# Nanobody substitutions against a bacterial restriction endonuclease fold toxin

Target, a bacterial restriction endonuclease fold toxin: MTASAQVRDLAARGKTREAADVHYEDMVRARTGGTSQMINGREVDVVTSDALIQVKRTMTAVNRPKNFLSKSTRNQIKATLSSADEMGVRAEFWFKYGVHRDVRSYIEGKGGIVVTGFGD

Starting nanobody (VHH): EVQLVESGGGLVQPGGSLRLSCAASGFTLSDYNMSWVRQAPGKGLEWIGRIYRGGIIIYNPSLKSLVTISRDNSKNTLYLQMNSLRAEDTATYYCATDSGDYRGNAIDYWGQGTTVTVSS

The site on the target included a loop carrying T48, S49 and D50, the helix residues E86 and M87 with G88 and V89 just beyond them, and the strand residues Q37, I39 and V47. The starting nanobody engaged it mainly through CDR2. Numbering is sequential along each chain and follows no antibody scheme. All structures and binding outcomes here were computed, and none came from an assay.

## Y52F

In the binder's CDR2, Y52 hydrogen-bonded to the backbone of target T48 and lay against target S49, M87 and V89. The predicted effect of Y52F on binding was unfavorable. The variant could not be placed reliably on the target. Since phenylalanine lacks only the hydroxyl, the missing hydrogen bond was the likely cause.

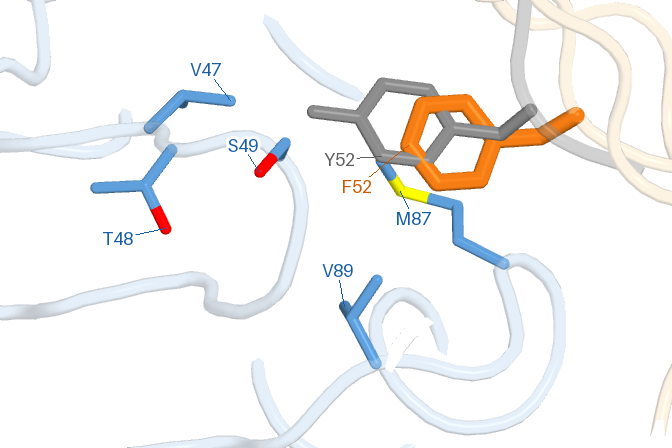
Y52F with target V47, T48, S49, M87 and V89, showing the old side chain in gray, the new one in orange and target residues in blue. Dashes in these pictures mark polar contacts in a single prediction; the description keeps to bonds found in a majority of the models.

## R53H

Binder R53, in CDR2, only grazed target M87 and G88. Once R53H was introduced, the nanobody became a weaker binder in the prediction. No dependable pose emerged, and the arginine's faint contacts did not explain the loss.

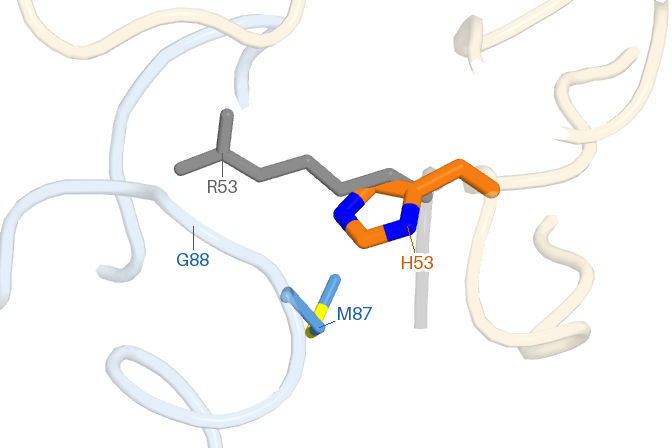
R53H beside target M87 and G88.

## N33W/I56L

This variant changed binder N33 in CDR1, which hydrogen-bonded to the backbone of target S49, and binder I56 in CDR2, which rested on target I39, E86 and M87. The computed binding outcome, relative to the current lead, was a loss. The binding mode was uncertain. Tryptophan may have crowded the target loop, or leucine may have fitted less well, but neither was tested alone.

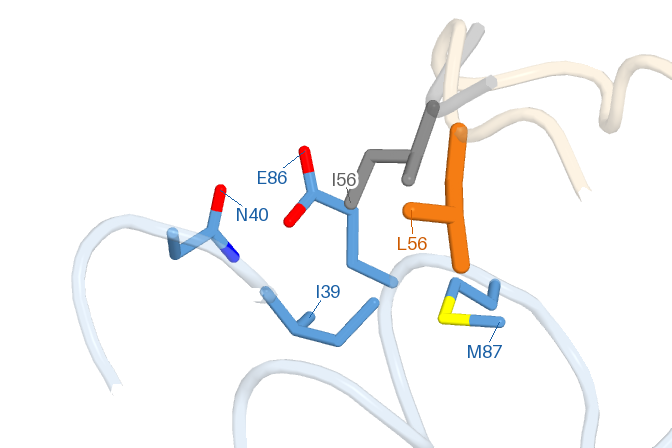
I56L among target I39, N40, E86 and M87.

## G54I

Binder G54, in CDR2, made marginal contact with target E86. Against the current lead, still the starting design, the G54I variant lost on predicted affinity. Its position on the target was unresolved. A branched, nonpolar side chain may have been hard to accommodate against the end of the target helix.

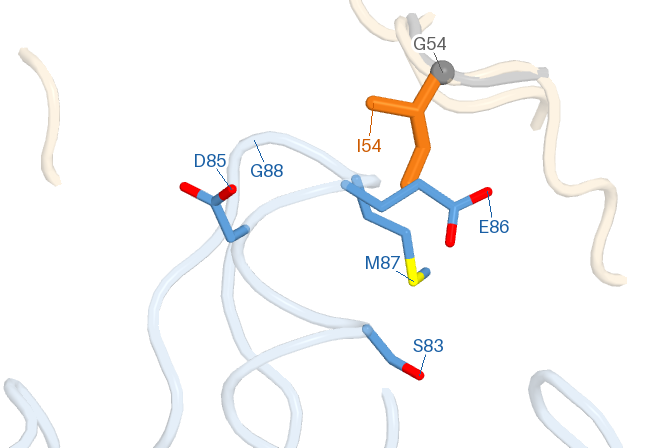
G54I laid onto the earlier design's pose, with target S83, D85, E86, M87 and G88.

## N33V

Valine replaced binder N33, the CDR1 residue hydrogen-bonded to the backbone of target S49. The modelled effect on binding was favorable, and the variant became the current lead. V33 only brushed S49, so the hydrogen bond appeared dispensable. The contacts did not account for the gain, although a compact nonpolar residue may cost less to shield from water than an amide.

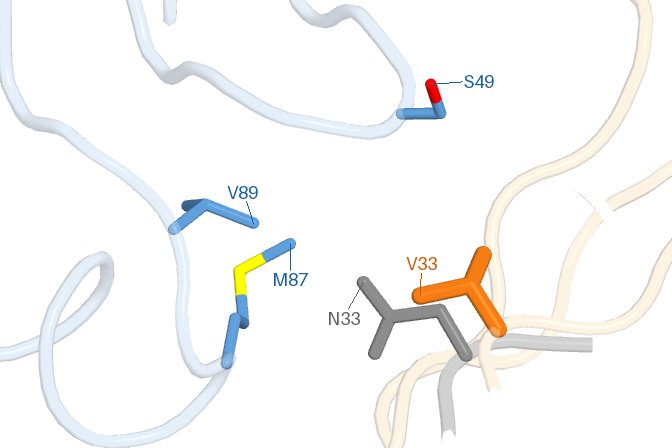
N33V near target S49, M87 and V89.

## I56W/I58Q

These substitutions replaced two CDR2 isoleucines: I56, which touched target I39, E86 and M87, and I58, which leaned on target Q37. With both introduced, the nanobody was predicted to bind far more weakly. No trustworthy complex was obtained. The indole may have been too large, or glutamine may have given up useful nonpolar packing, and the two effects could not be separated.

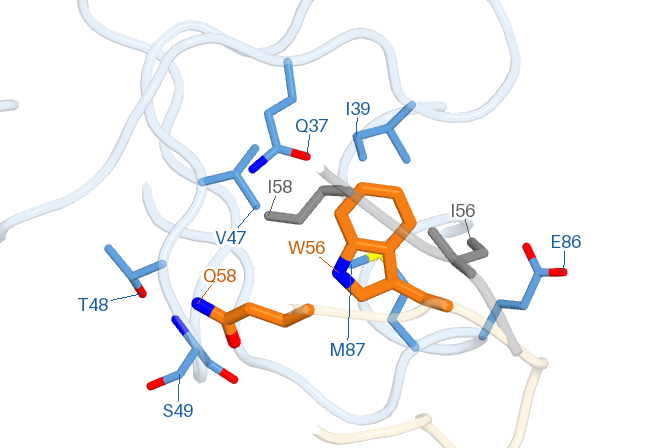
I56W/I58Q with target Q37, I39, V47, E86 and M87.

## G54T

Threonine replaced binder G54, which scarcely reached target E86. Compared with the current lead, the predicted binding outcome was a large loss. The variant had no well-defined pose. As with isoleucine, a branched residue may have disturbed a turn that glycine's flexibility allowed in this background.

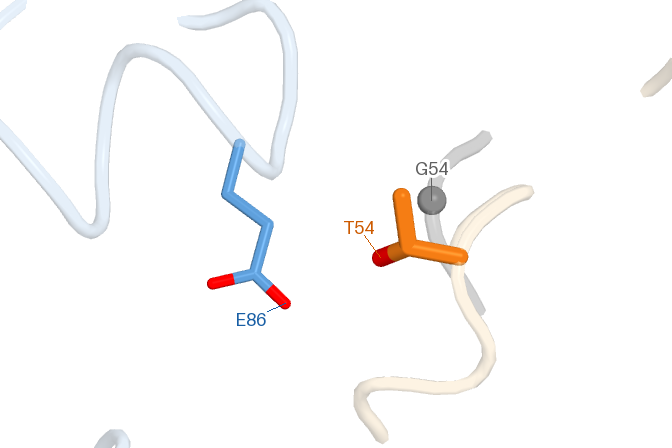
G54T next to target E86.

## G54T/D101L

Here G54T was paired with D101L in CDR3. Binder G54 lay at the fringe of target E86, while binder D101 sat close to target D50, another negative charge. Against the current lead, the G54T/D101L variant won on predicted affinity, and both substitutions were carried forward with N33V.

T54 hydrogen-bonded to the backbone of target E86 and nestled against E86 and M87, whereas L101 made no persistent target contact. Elsewhere, binder I56 lost touch with target I39, and binder Y102 with target W94. Because G54T alone had fared so poorly, D101L made the difference when threonine was present, plausibly by relieving charge repulsion. Its effect without G54T was not tested.

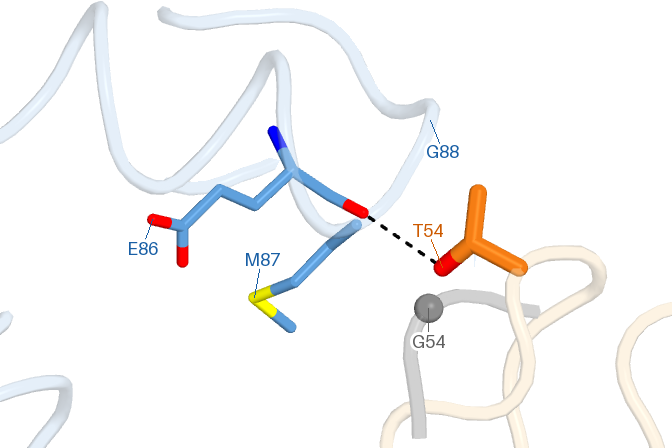
G54T, as part of G54T/D101L, with target E86, M87 and G88.

## T54I

Binder T54 touched target E86 and M87 and hydrogen-bonded to the E86 backbone. The computed effect of T54I on binding was strongly unfavorable. The variant could not be positioned with confidence. Isoleucine keeps threonine's branching but is larger and has no hydroxyl, suggesting that the helix end, where backbone carbonyls are often exposed, suited a small hydrogen-bond donor.

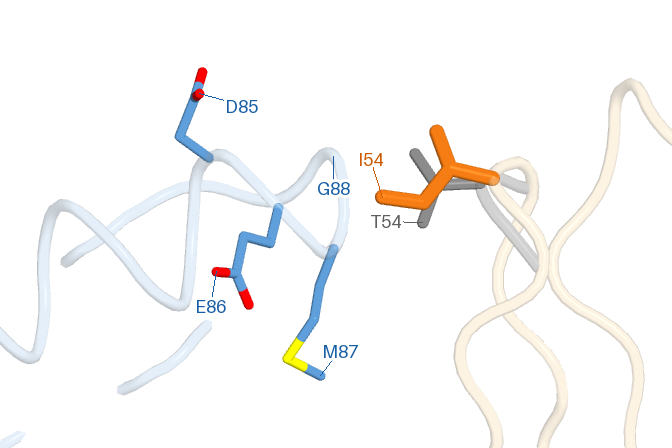
T54I laid onto the earlier design's pose, with target D85, E86, M87 and G88.

## I56F

In the current lead, binder I56 rested only on target M87. Once I56F was introduced, the nanobody became a tighter binder in the model, and the substitution was kept. F56 spanned target I39, E86 and M87, so the longer, flat side chain probably covered this largely nonpolar patch better. In CDR3, binder R103 lost both a salt bridge to target E92 and its proximity to the like-charged target R90, changes that may have partly offset each other.

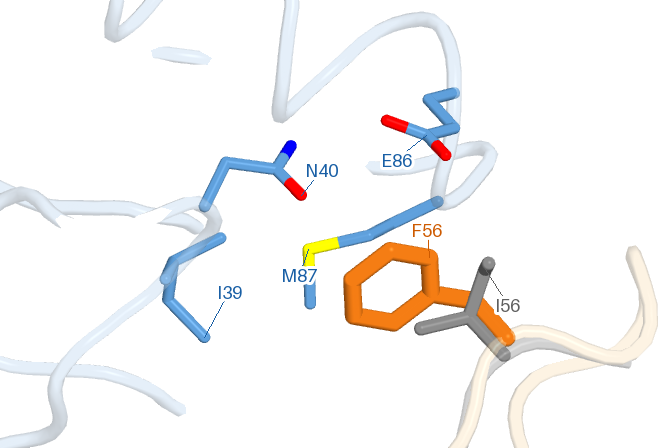
I56F among target I39, N40, E86 and M87.

## T54S/Y102V

Binder T54 now hydrogen-bonded to the backbones of target E86 and M87 and pressed against M87. Binder Y102, in CDR3, lay against target T32, E92 and W94 and hydrogen-bonded to E92. With the current lead as the reference, the expected binding outcome for T54S/Y102V was a loss.

S54 kept the threonine's contacts, while V102 merely skimmed target R31. Losing the aromatic ring may have mattered, but so may losing threonine's methyl group, and the pair did not distinguish them.

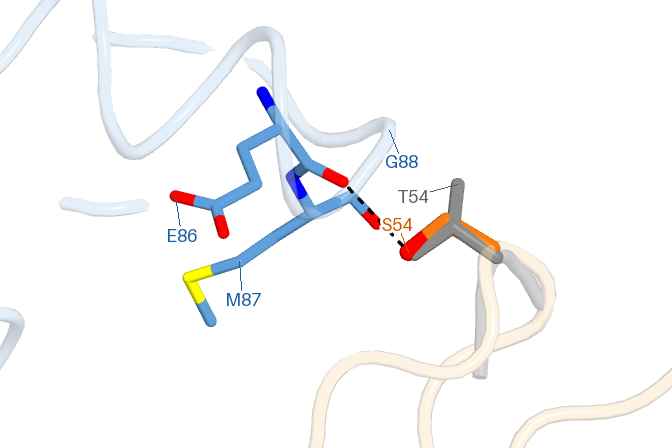
T54S beside target E86, M87 and G88.

## F56G

This substitution removed the side chain of binder F56, which covered target I39, E86 and M87. Against the current lead, the F56G variant lost heavily on predicted affinity. No credible pose remained. Glycine probably left the patch uncovered and may also have loosened CDR2.

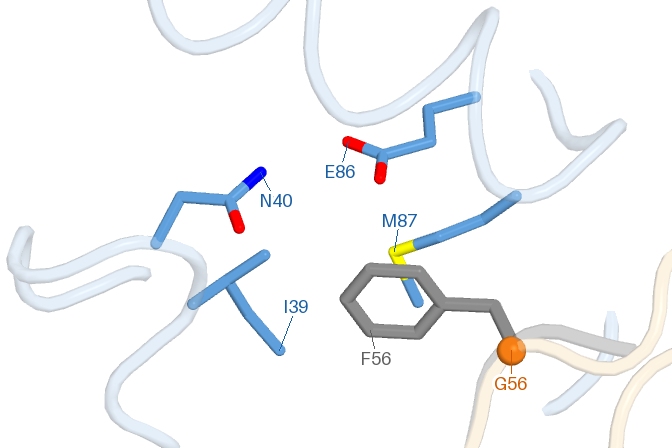
F56G laid onto the earlier design's pose, with target I39, N40, E86 and M87.

## T54Y

Tyrosine replaced binder T54, which bonded to the target backbone at E86 and M87. The predicted effect on binding was strongly unfavorable. The complex was poorly defined. Tyrosine also has a hydroxyl, but carries it beyond a bulky ring, probably too far out to reach the same backbone atoms.

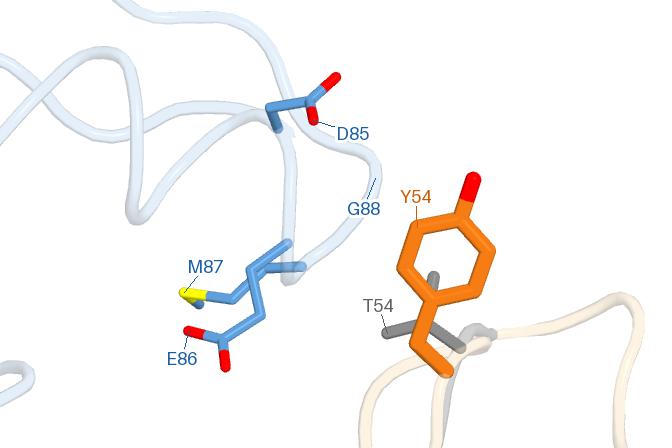
T54Y with target D85, E86, M87 and G88.

## Y102W

Binder Y102 contacted target T32, E92 and W94, with a hydrogen bond to E92. With Y102W introduced, the nanobody was predicted to bind neither more tightly nor more weakly, and the current lead kept tyrosine. W102 had no lasting contact with the target. The tyrosine's contacts therefore seemed to contribute little, which cautioned against blaming their loss for the T54S/Y102V result.

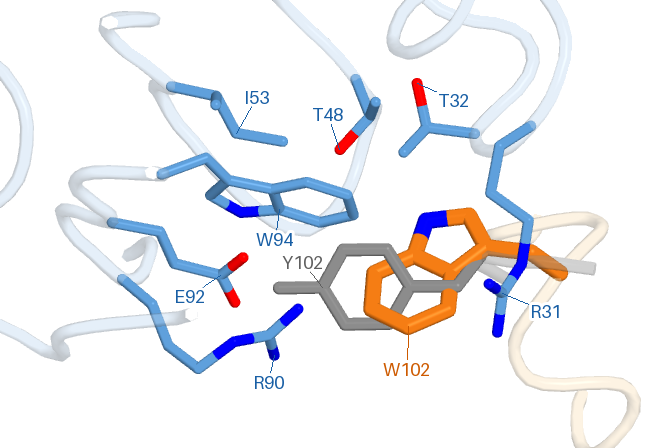
Y102W with target R31, T32, R90, E92 and W94.

## Y52L/S99N

Binder Y52 hydrogen-bonded to the target T48 backbone and sat against target S49, M87 and V89. Binder S99, in CDR3, bonded through its own backbone to target S49. Relative to the current lead, the computed binding outcome for Y52L/S99N was a large loss. No reliable arrangement was found. The earlier Y52F result made removal of the tyrosine a plausible cause, though S99N could also have contributed.

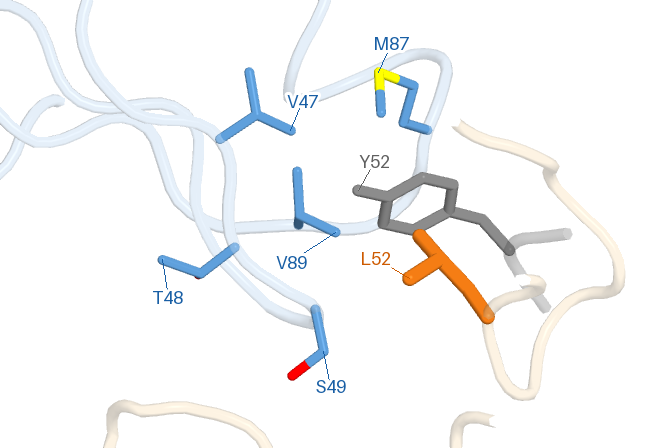
Y52L with target V47, T48, S49, M87 and V89.

## S99T

Threonine replaced binder S99, whose backbone hydrogen-bonded to target S49. Against the current lead, the S99T variant tied on predicted affinity and was not carried forward. T99 held no consistent target contact, while binder framework residue W47 came to rest on target Q37. The changes may have balanced out, or both may have been minor.

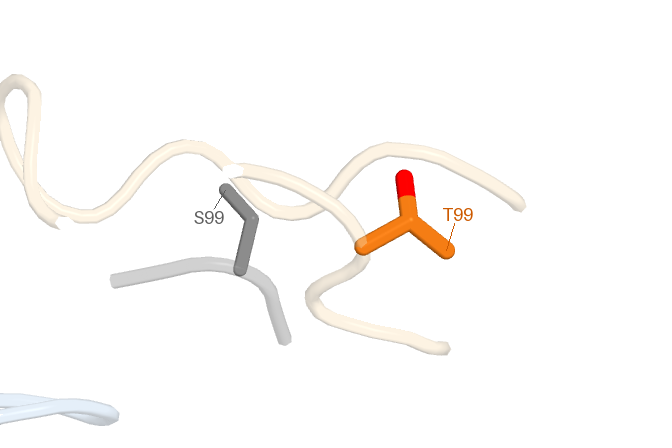
S99T, with the old binder laid onto the new pose and no target residue near enough to be drawn.

## N33V/G54T/I56F/D101L

Best design overall: EVQLVESGGGLVQPGGSLRLSCAASGFTLSDYVMSWVRQAPGKGLEWIGRIYRTGFIIYNPSLKSLVTISRDNSKNTLYLQMNSLRAEDTATYYCATDSGLYRGNAIDYWGQGTTVTVSS

This design was predicted to bind far better than the starting nanobody, and its interface was modelled with confidence.

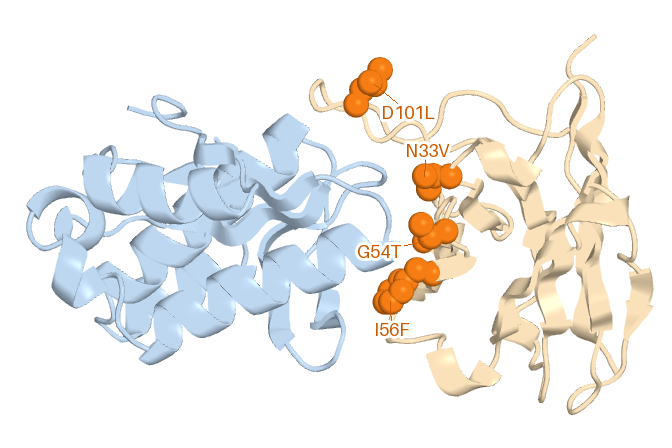
The whole final complex, with the target in pale blue, the binder in pale orange and the side chains that differ from the start as orange spheres.

## What the predictions favored

The predictions favored an interface built on the binder's CDR2. Position 52 was best served by tyrosine, with its ring against target S49, M87 and V89 and its hydroxyl on the T48 backbone. Position 56 favored phenylalanine across target I39, E86 and M87. Position 54 favored threonine, a small hydrogen-bond donor to the target's helix end, but only in company with D101L, which removed an acidic residue near target D50. In CDR1, compact valine was preferred to asparagine at position 33.

Around this core, binder I58 and Y59 met target Q37, while binder R50 and the backbone of D98, S99 and G100 met target S49. Binder positions 99 and 102 tolerated the conservative substitutions S99T and Y102W without a predicted gain.

In the binder, the predictions argued against removing the Y52 hydroxyl, exchanging R53 for histidine, placing isoleucine or tyrosine at 54, stripping the side chain from 56, and keeping the acidic D101 alongside T54.